Client: The target is the glycine cleavage system H protein from Actinomycetota.

Target sequence: MNIPEDLMYSADHQWIRVEEDGVIRIGVTDYAQDALGEVVFVDLPEIDLEIEKGNMLGEVESSKSVSEISAPMSGKIIEINDDLEVYPMKINEDPYGEGWICLMRTDGSNPIDVLLDADSYRLILEG

Starting minibinder: SVEARVREIMAGVYRLLMRNLNEEKRELEEEGDEEAIEELERYYEEIYERIKPKLREKLERRRERRLRERYLNQ

Co-folded model of the target and the binder:
């Protein structure tokens, strides 16, 4: 299972890349895409959606299951990866790259205070 | 248009669903279990029919947002 050291993670199997200007990039982990199986549809969030941590911002659907995408932090959706509408399998093929789902501008919370580092996330998978 | 985009995306969804269905039903076809095959076909049809209106609604909201923004910028 691939767990890049330069990302942060949620207990709900999302990865988060901290970018500039209070922006985070969000996707699902390699563990999550493997557990889902072959993705057939991604219900992306709406741009400008304001959302609180823990609430649903979208869904990933496969023939086996539907997985909710929970907001890992509070903020506003500023960008979506609409390439996933045509190529949802990018989530399976490249979860940490082309399979990114959305960008969020956070409400000022510090990611270190609410998210897991790679080592902590790995312990959840092993535990 | 919204309907043209819905048709494009749903064609891809359909292709992926049919690939999964055909792989899963291969064993059932060898056993000749027609009732199980029909049930599996209904399962995949339900996925397709669940996704289509969600996609249409989302694309309509996106179109309405763009039109509102264009109007306000006049």
């Amino acid at each position: 299972m691939n767990i890049p050291e330069d990302l942060m993670y949620s207990a709900d199997h999302q990865w988060i890349r901290v970018e500039e200007d209070g922006v985070i990039r969000i996707g699902v982990t390699d563990y999550a895409q493997d557990a889902l199986g072959e993705v057939v549809f991604v219900d992306l969030p709406e741009i400008d959606l304001e959302i609180e941590k823990g609430n649903m911002l979208g869904e990933v659907e496969s023939s086996k299951s539907v997985s909710e995408i929970s907001a890992p932090m509070s903020g506003k959706i500023i960008e979506i990866n609409d390439d996933l509408e045509v190529y949802p399998m990018k989530i399976n093929e490249d979860p940490y790259g082309e399979g990114w789902i959305c960008l969020m501008r956070t409400d000022g919370s510090n990611p270190i205070d609410v998210l897991l580092d790679a080592d902590s996330y790995r312990l959840i998978l092993e535990g | 248009s919204v309907e043209a985009r819905v048709r494009e995306i749903m064609a891809g969804v359909y292709r992926l669903l049919m690939r999964n269905l055909n792989e899963e039903k291969r064993e059932l076809e060898e056993e000749g279990d027609e009732e199980a095959i029909e049930e599996l076909e209904r399962y995949y049809e339900e996925i397709y029919e669940r996704i289509k209106p969600k996609l249409r609604e989302k694309l309509e909201r996106r179109r309405e947002r763009r039109l509102r923004e264009r109007y306000l910028n006049q």

Consultant: Every structure and outcome here is a model's prediction, with no laboratory measurement behind it.

Client: The first mutant is I47V. In the binder's second helix, I47 rests against target S63. What happens?

Consultant: The edit is predicted to weaken binding. V47 makes no lasting contact with the target, so in this setting the shorter side chain probably falls short of S63. The starting design remains the parent.

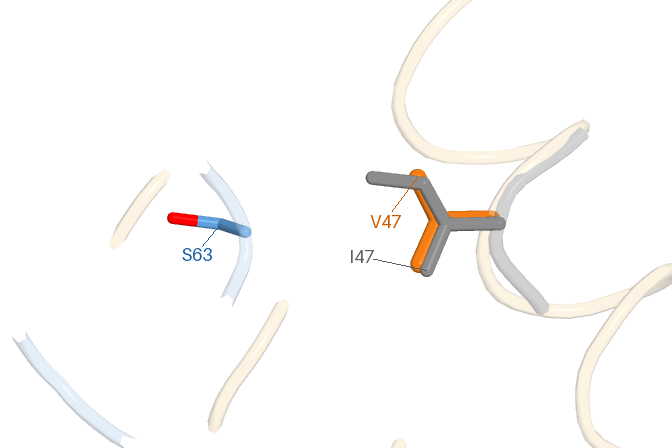
Binder edit I47V near target S63, with the old side chain gray, the new one orange and target residues blue. The close-ups each come from a single predicted structure, whose polar contacts are dashed; the text counts only contacts that most of the models share.

Client: What about I51V+L55Y? Both original residues, also in the second helix, lie against target F41.

Consultant: That is a large predicted loss, and the model cannot place the binder reliably. Valine may leave a gap or tyrosine may crowd F41, but their effects cannot be separated.

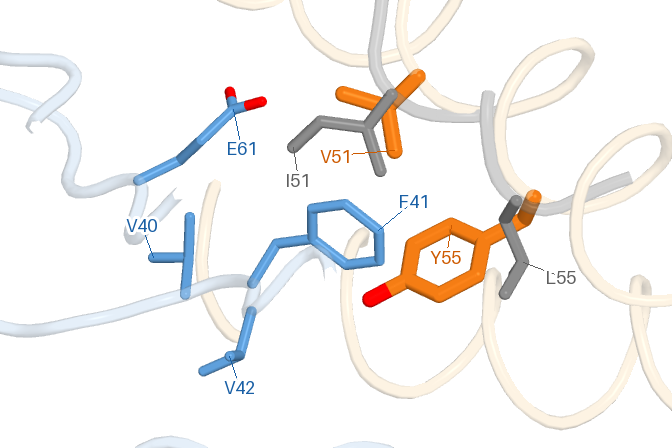
I51V+L55Y laid onto the parent's pose, with target V40, F41, V42 and E61.

Client: And A4P+N20Q, in the first helix? A4 has no stable target contact, while N20 hydrogen-bonds to target E38 and touches S63.

Consultant: This mutant is more likely to bind, by the model, and becomes the parent. P4 still has no stable partner. Q20 lies against target E38 and hydrogen-bonds to both E38 and S63. The longer amide plausibly spans these loop residues better, though neither edit is tested alone.

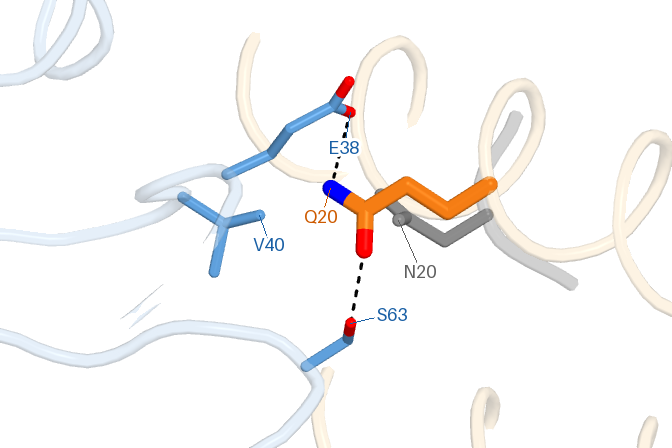
N20Q beside target E38, V40 and S63.

Client: Binder R5 forms a salt bridge with target E85, and binder I9 leans on that same glutamate. How does R5K+I9V fare?

Consultant: It gives a predicted loss. K5 and V9 only graze E85. Each keeps its chemical character but loses reach, and either could be responsible.

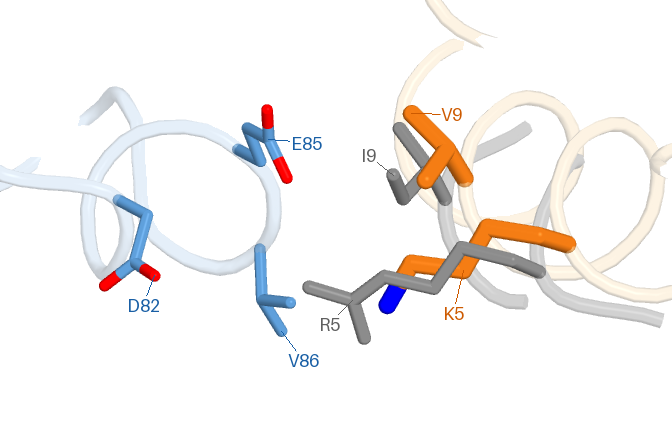
R5K+I9V with target D82, E85 and V86.

Client: What does L55M do, where the leucine meets target F41?

Consultant: It is predicted to weaken binding sharply. M55 still meets F41, and binder K54 joins it there, while binder K58 no longer nestles against target L44. The longer methionine may disturb how the helix sits, but these modest changes hardly explain the size of the loss.

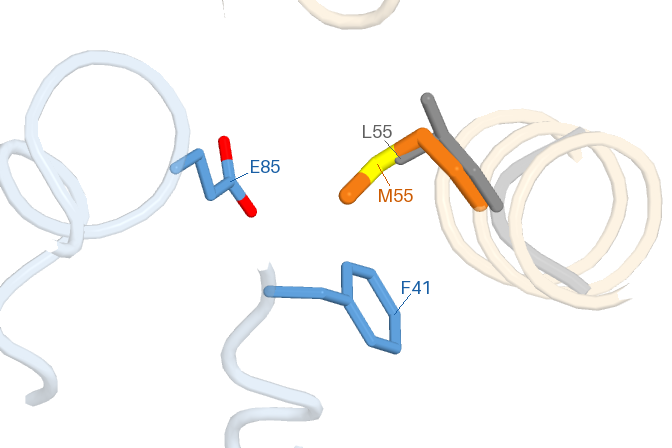
L55M with target F41 and E85.

Client: I9K puts a positive charge where the isoleucine touches target E85. What follows?

Consultant: The mutant is far less likely to bind, by the model, and has no dependable placement. A nearby acid does not guarantee a useful salt bridge, and this position may need a nonpolar side chain.

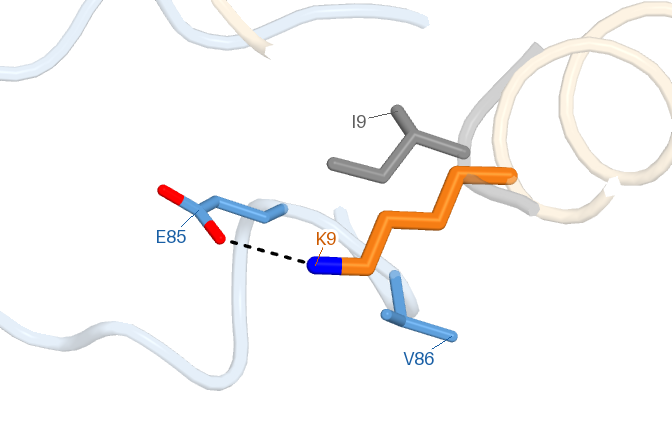
I9K with target E85 and V86.

Client: How about I47Q, replacing the isoleucine next to target S63?

Consultant: The predicted loss is large. Q47 only brushes S63. Although glutamine could hydrogen-bond to serine, a branched, nonpolar side chain seems to fit this spot better.

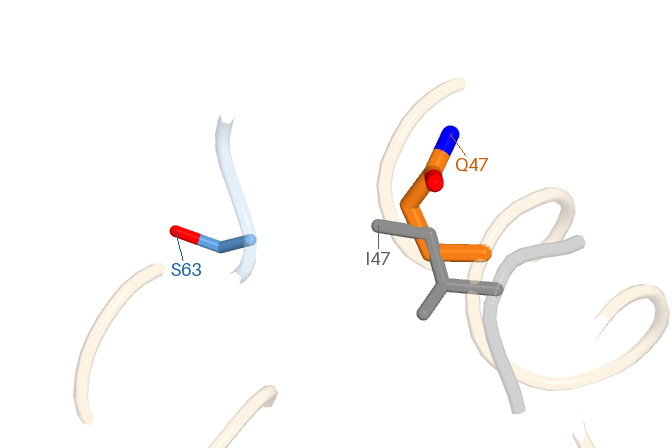
I47Q beside target S63.

Client: What about I9V+K58I? I9 touches target E85. K58 lies along target D43 and L44, forms salt bridges with D43 and E46, and hydrogen-bonds to the L44 backbone.

Consultant: Binding is predicted to weaken greatly, with no trustworthy arrangement of the complex. Isoleucine cannot make lysine's polar interactions, which is a plausible cause, but I9V also appears in an earlier losing pair and may contribute.

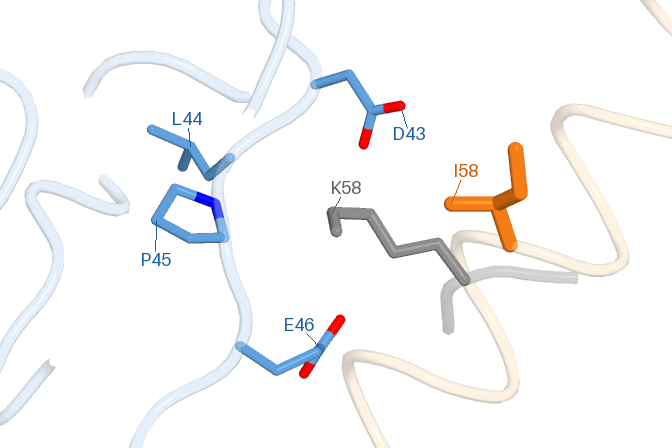
K58I laid onto the parent's pose, with target D43, L44, P45 and E46.

Client: Binder R65 touches target E46 and forms a salt bridge with it. What does R65N change?

Consultant: Predicted binding is about the same, and the parent keeps R65. N65 has no persistent target contact, which suggests that this bridge, near the end of the helix, contributes little.

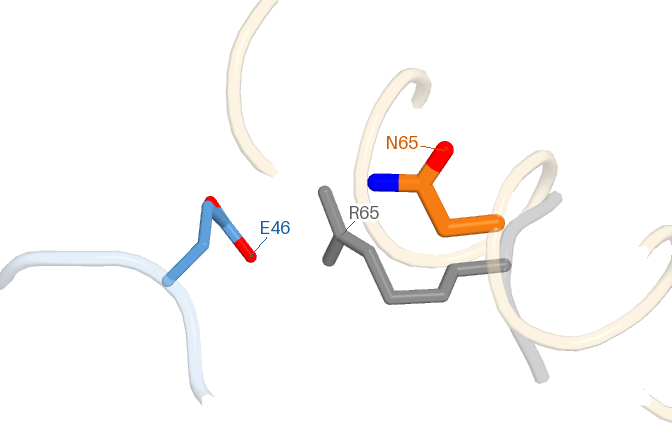
R65N beside target E46.

Client: And Q20H, at the glutamine that hydrogen-bonds to target E38 and S63?

Consultant: The model makes this mutant less likely to bind. H20 touches both residues and keeps the hydrogen bond to E38, but loses the one to S63. The original asparagine lacks that bond too, supporting the idea that it gives glutamine its advantage.

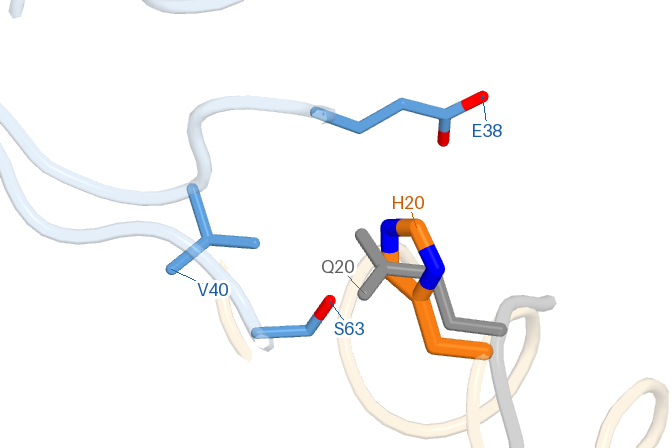
Q20H with target E38, V40 and S63.

Client: What happens with L55A, which trims the leucine lying against target F41?

Consultant: It is predicted to strengthen binding, so L55A joins A4P+N20Q in the parent. A55 still touches F41, binder I9 now reaches that ring, and binder K54 settles against target E61. Binder K58 moves its backbone hydrogen bond from target L44 to V42 and gives up its bridge to D43. Given the methionine and tyrosine results, a small residue probably lets the helices fit around F41 better.

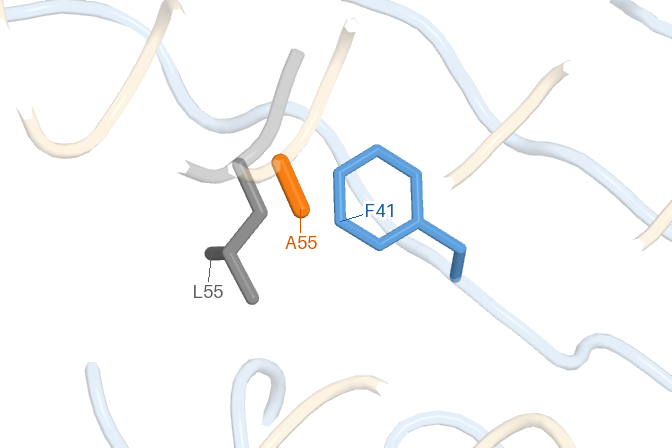
L55A beside target F41.

Client: Binder K54 now lies against target F41 and E61, with salt bridges to E59 and E61. How does K54H do?

Consultant: It brings a large predicted loss. H54 touches target F41 and D43 and hydrogen-bonds to D43 and E61, but the salt bridges are gone. A shorter, mostly neutral histidine is probably a poor match for this acidic strand.

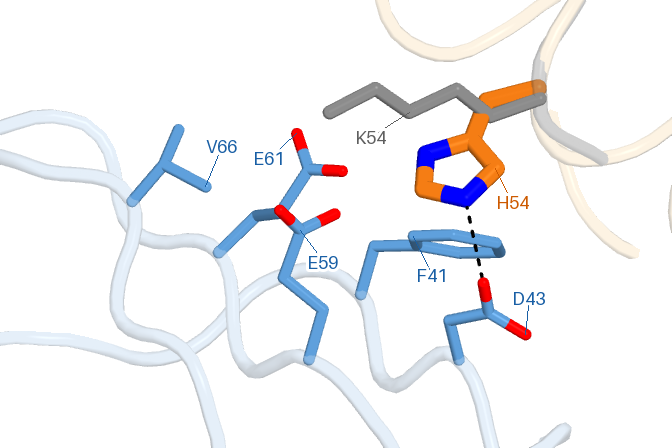
K54H with target F41, D43, E59, E61 and V66.

Client: What about I51Q? The isoleucine contacts target F41 and E61.

Consultant: By the model, binding becomes much less likely, and the binder's position is uncertain. The phenylalanine ring presumably favors a hydrophobic neighbor over an amide that needs hydrogen-bond partners.

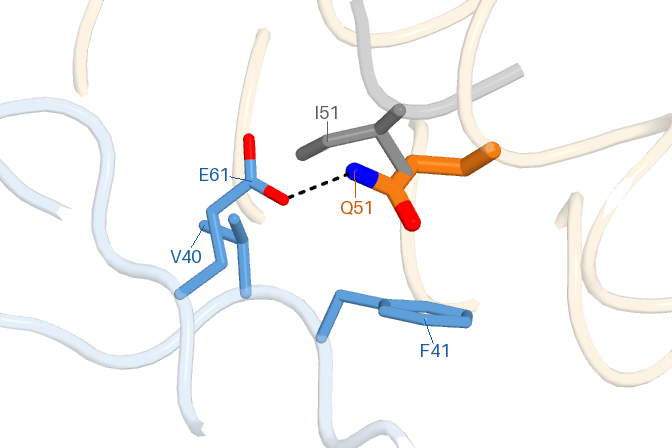
I51Q with target V40, F41 and E61.

Client: In the first helix, binder L16 sits against target V40, P88 and M89. What does L16V do?

Consultant: Predicted binding weakens greatly. V16 touches target E38 and V40 but loses P88 and M89, and binder L17 comes away from V40. Leucine's length appears necessary to span this hydrophobic patch.

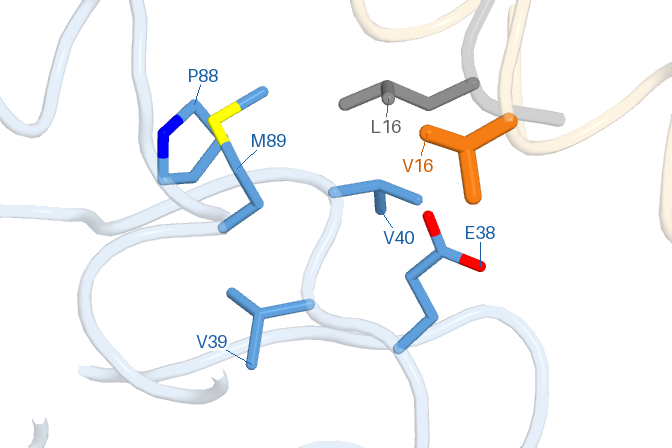
L16V with target E38, V39, V40, P88 and M89.

Client: And V13L? The valine only skims target V40 and F41.

Consultant: This one is a predicted loss. L13 makes fuller contact with V40, but the contacts that binder I9, K54 and K58 gain with L55A disappear, even as others form. The extra bulk may undo the fit around F41.

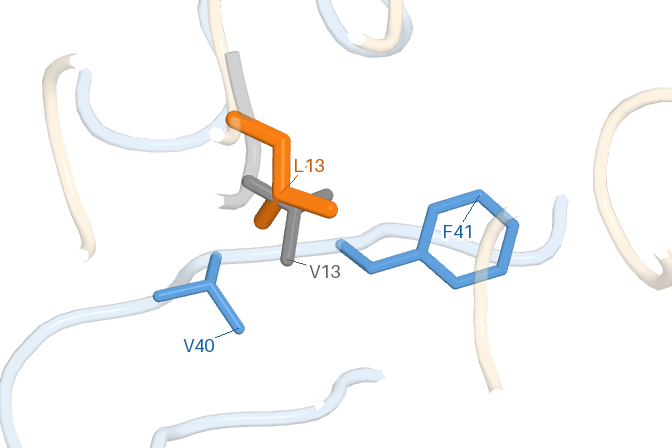
V13L with target V40 and F41.

Client: How about R5Q+I47V? R5 has its salt bridge to target E85, and I47 rests on target S63.

Consultant: The pair yields a predicted gain, and both edits enter the parent. Q5 has no lasting target contact, while V47 does reach S63 this time. Binder L17 also meets S63, binder R50 hydrogen-bonds to the backbone of target S62, and binder K58 touches target F41. The binder may be settling differently. Since I47V alone is a predicted loss in the starting design, the gain could reflect R5Q, the changed parent or the combination.

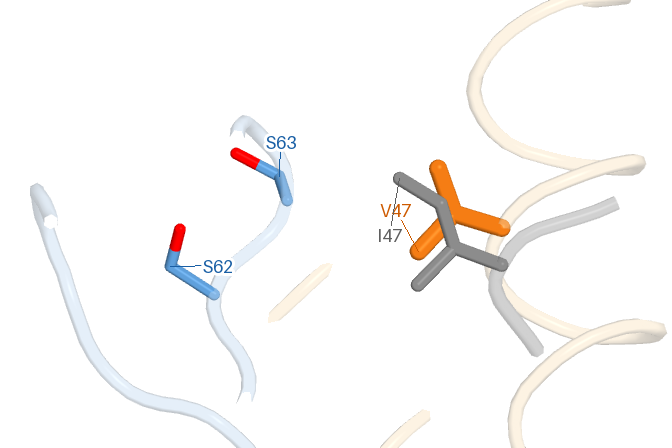
I47V with target S62 and S63.

Client: Binder K58 now contacts target F41, D43 and E85, with a salt bridge to E85 and a hydrogen bond to the V42 backbone. What does K58N do?

Consultant: It is predicted to weaken binding severely. N58 hydrogen-bonds to target D43 and the L44 backbone instead, while binder V47 loses target S63 and binder R50 loses target S62. Lysine's length and charge probably help position the whole second helix.

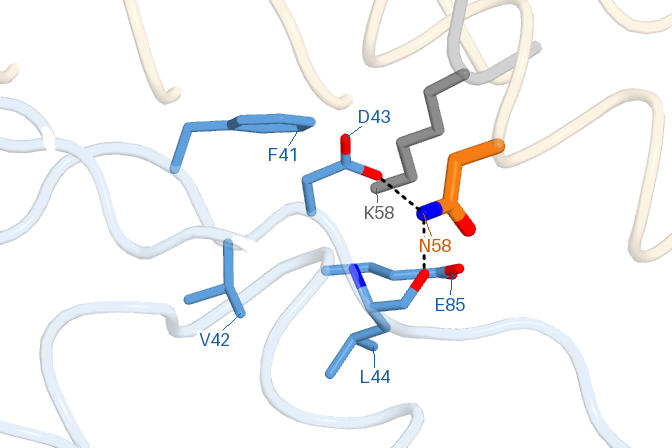
K58N with target F41, V42, D43, L44 and E85.

Client: What about R50L+I51D? R50 forms a salt bridge with target E61 and bonds to the S62 backbone, and I51 lies on target F41.

Consultant: The result is a large predicted loss, with no reliable binding arrangement. The pair removes a positive charge near E61 and puts a negative one beside F41. Either could hurt, though I51Q suggests that losing the isoleucine may be enough.

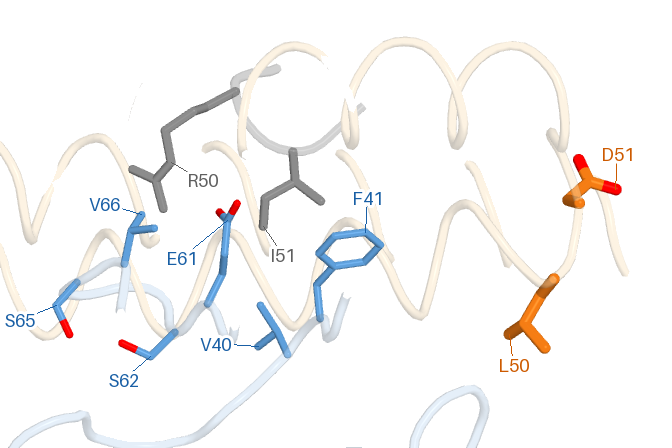
R50L+I51D laid onto the parent's pose, with target V40, F41, E61, S62, S65 and V66.

Client: Which design comes out best overall?

Consultant: The one carrying A4P+R5Q+N20Q+I47V+L55A. By the model, it is far more likely to bind than the start, and its interface is predicted with confidence.

Final sequence: SVEPQVREIMAGVYRLLMRQLNEEKRELEEEGDEEAIEELERYYEEVYERIKPKAREKLERRRERRLRERYLNQ

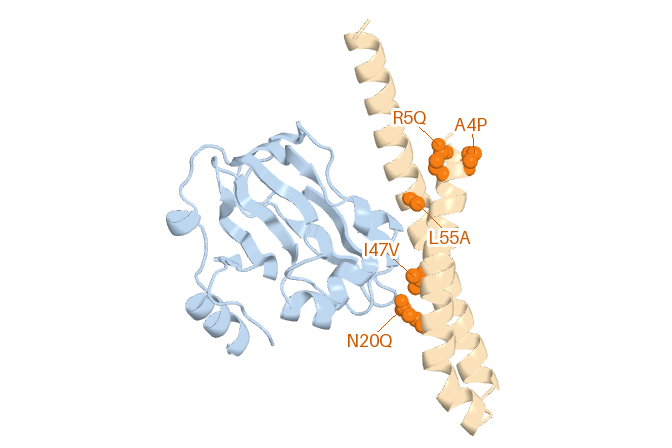
The whole final complex, with the target pale blue, the binder pale orange and side chains that differ from the start as orange spheres.

Client: So what does this target want from a binder?

Consultant: The predictions favor a closely fitted hydrophobic center over target V40 and F41. On the binder, that means isoleucines at 9 and 51, a modest valine at 13, a small alanine at 55, and a leucine at 16 long enough to reach target P88 and M89. Beside target E38 and S63, they favor glutamine at binder position 20 and a branched, nonpolar residue at 47, whose best size seems to depend on the rest of the design.

Around that center, they favor long, positive side chains: binder K54 facing target E59 and E61, binder K58 near target D43 and E85, and possibly binder R50. The salt bridges from binder positions 5 and 65 appear dispensable. The changes to avoid, by the model, are polar residues at binder positions 9, 47 and 51, extra bulk at 13 or 55, a shorter side chain at 16, and shorter, neutral replacements for the lysines at 54 and 58.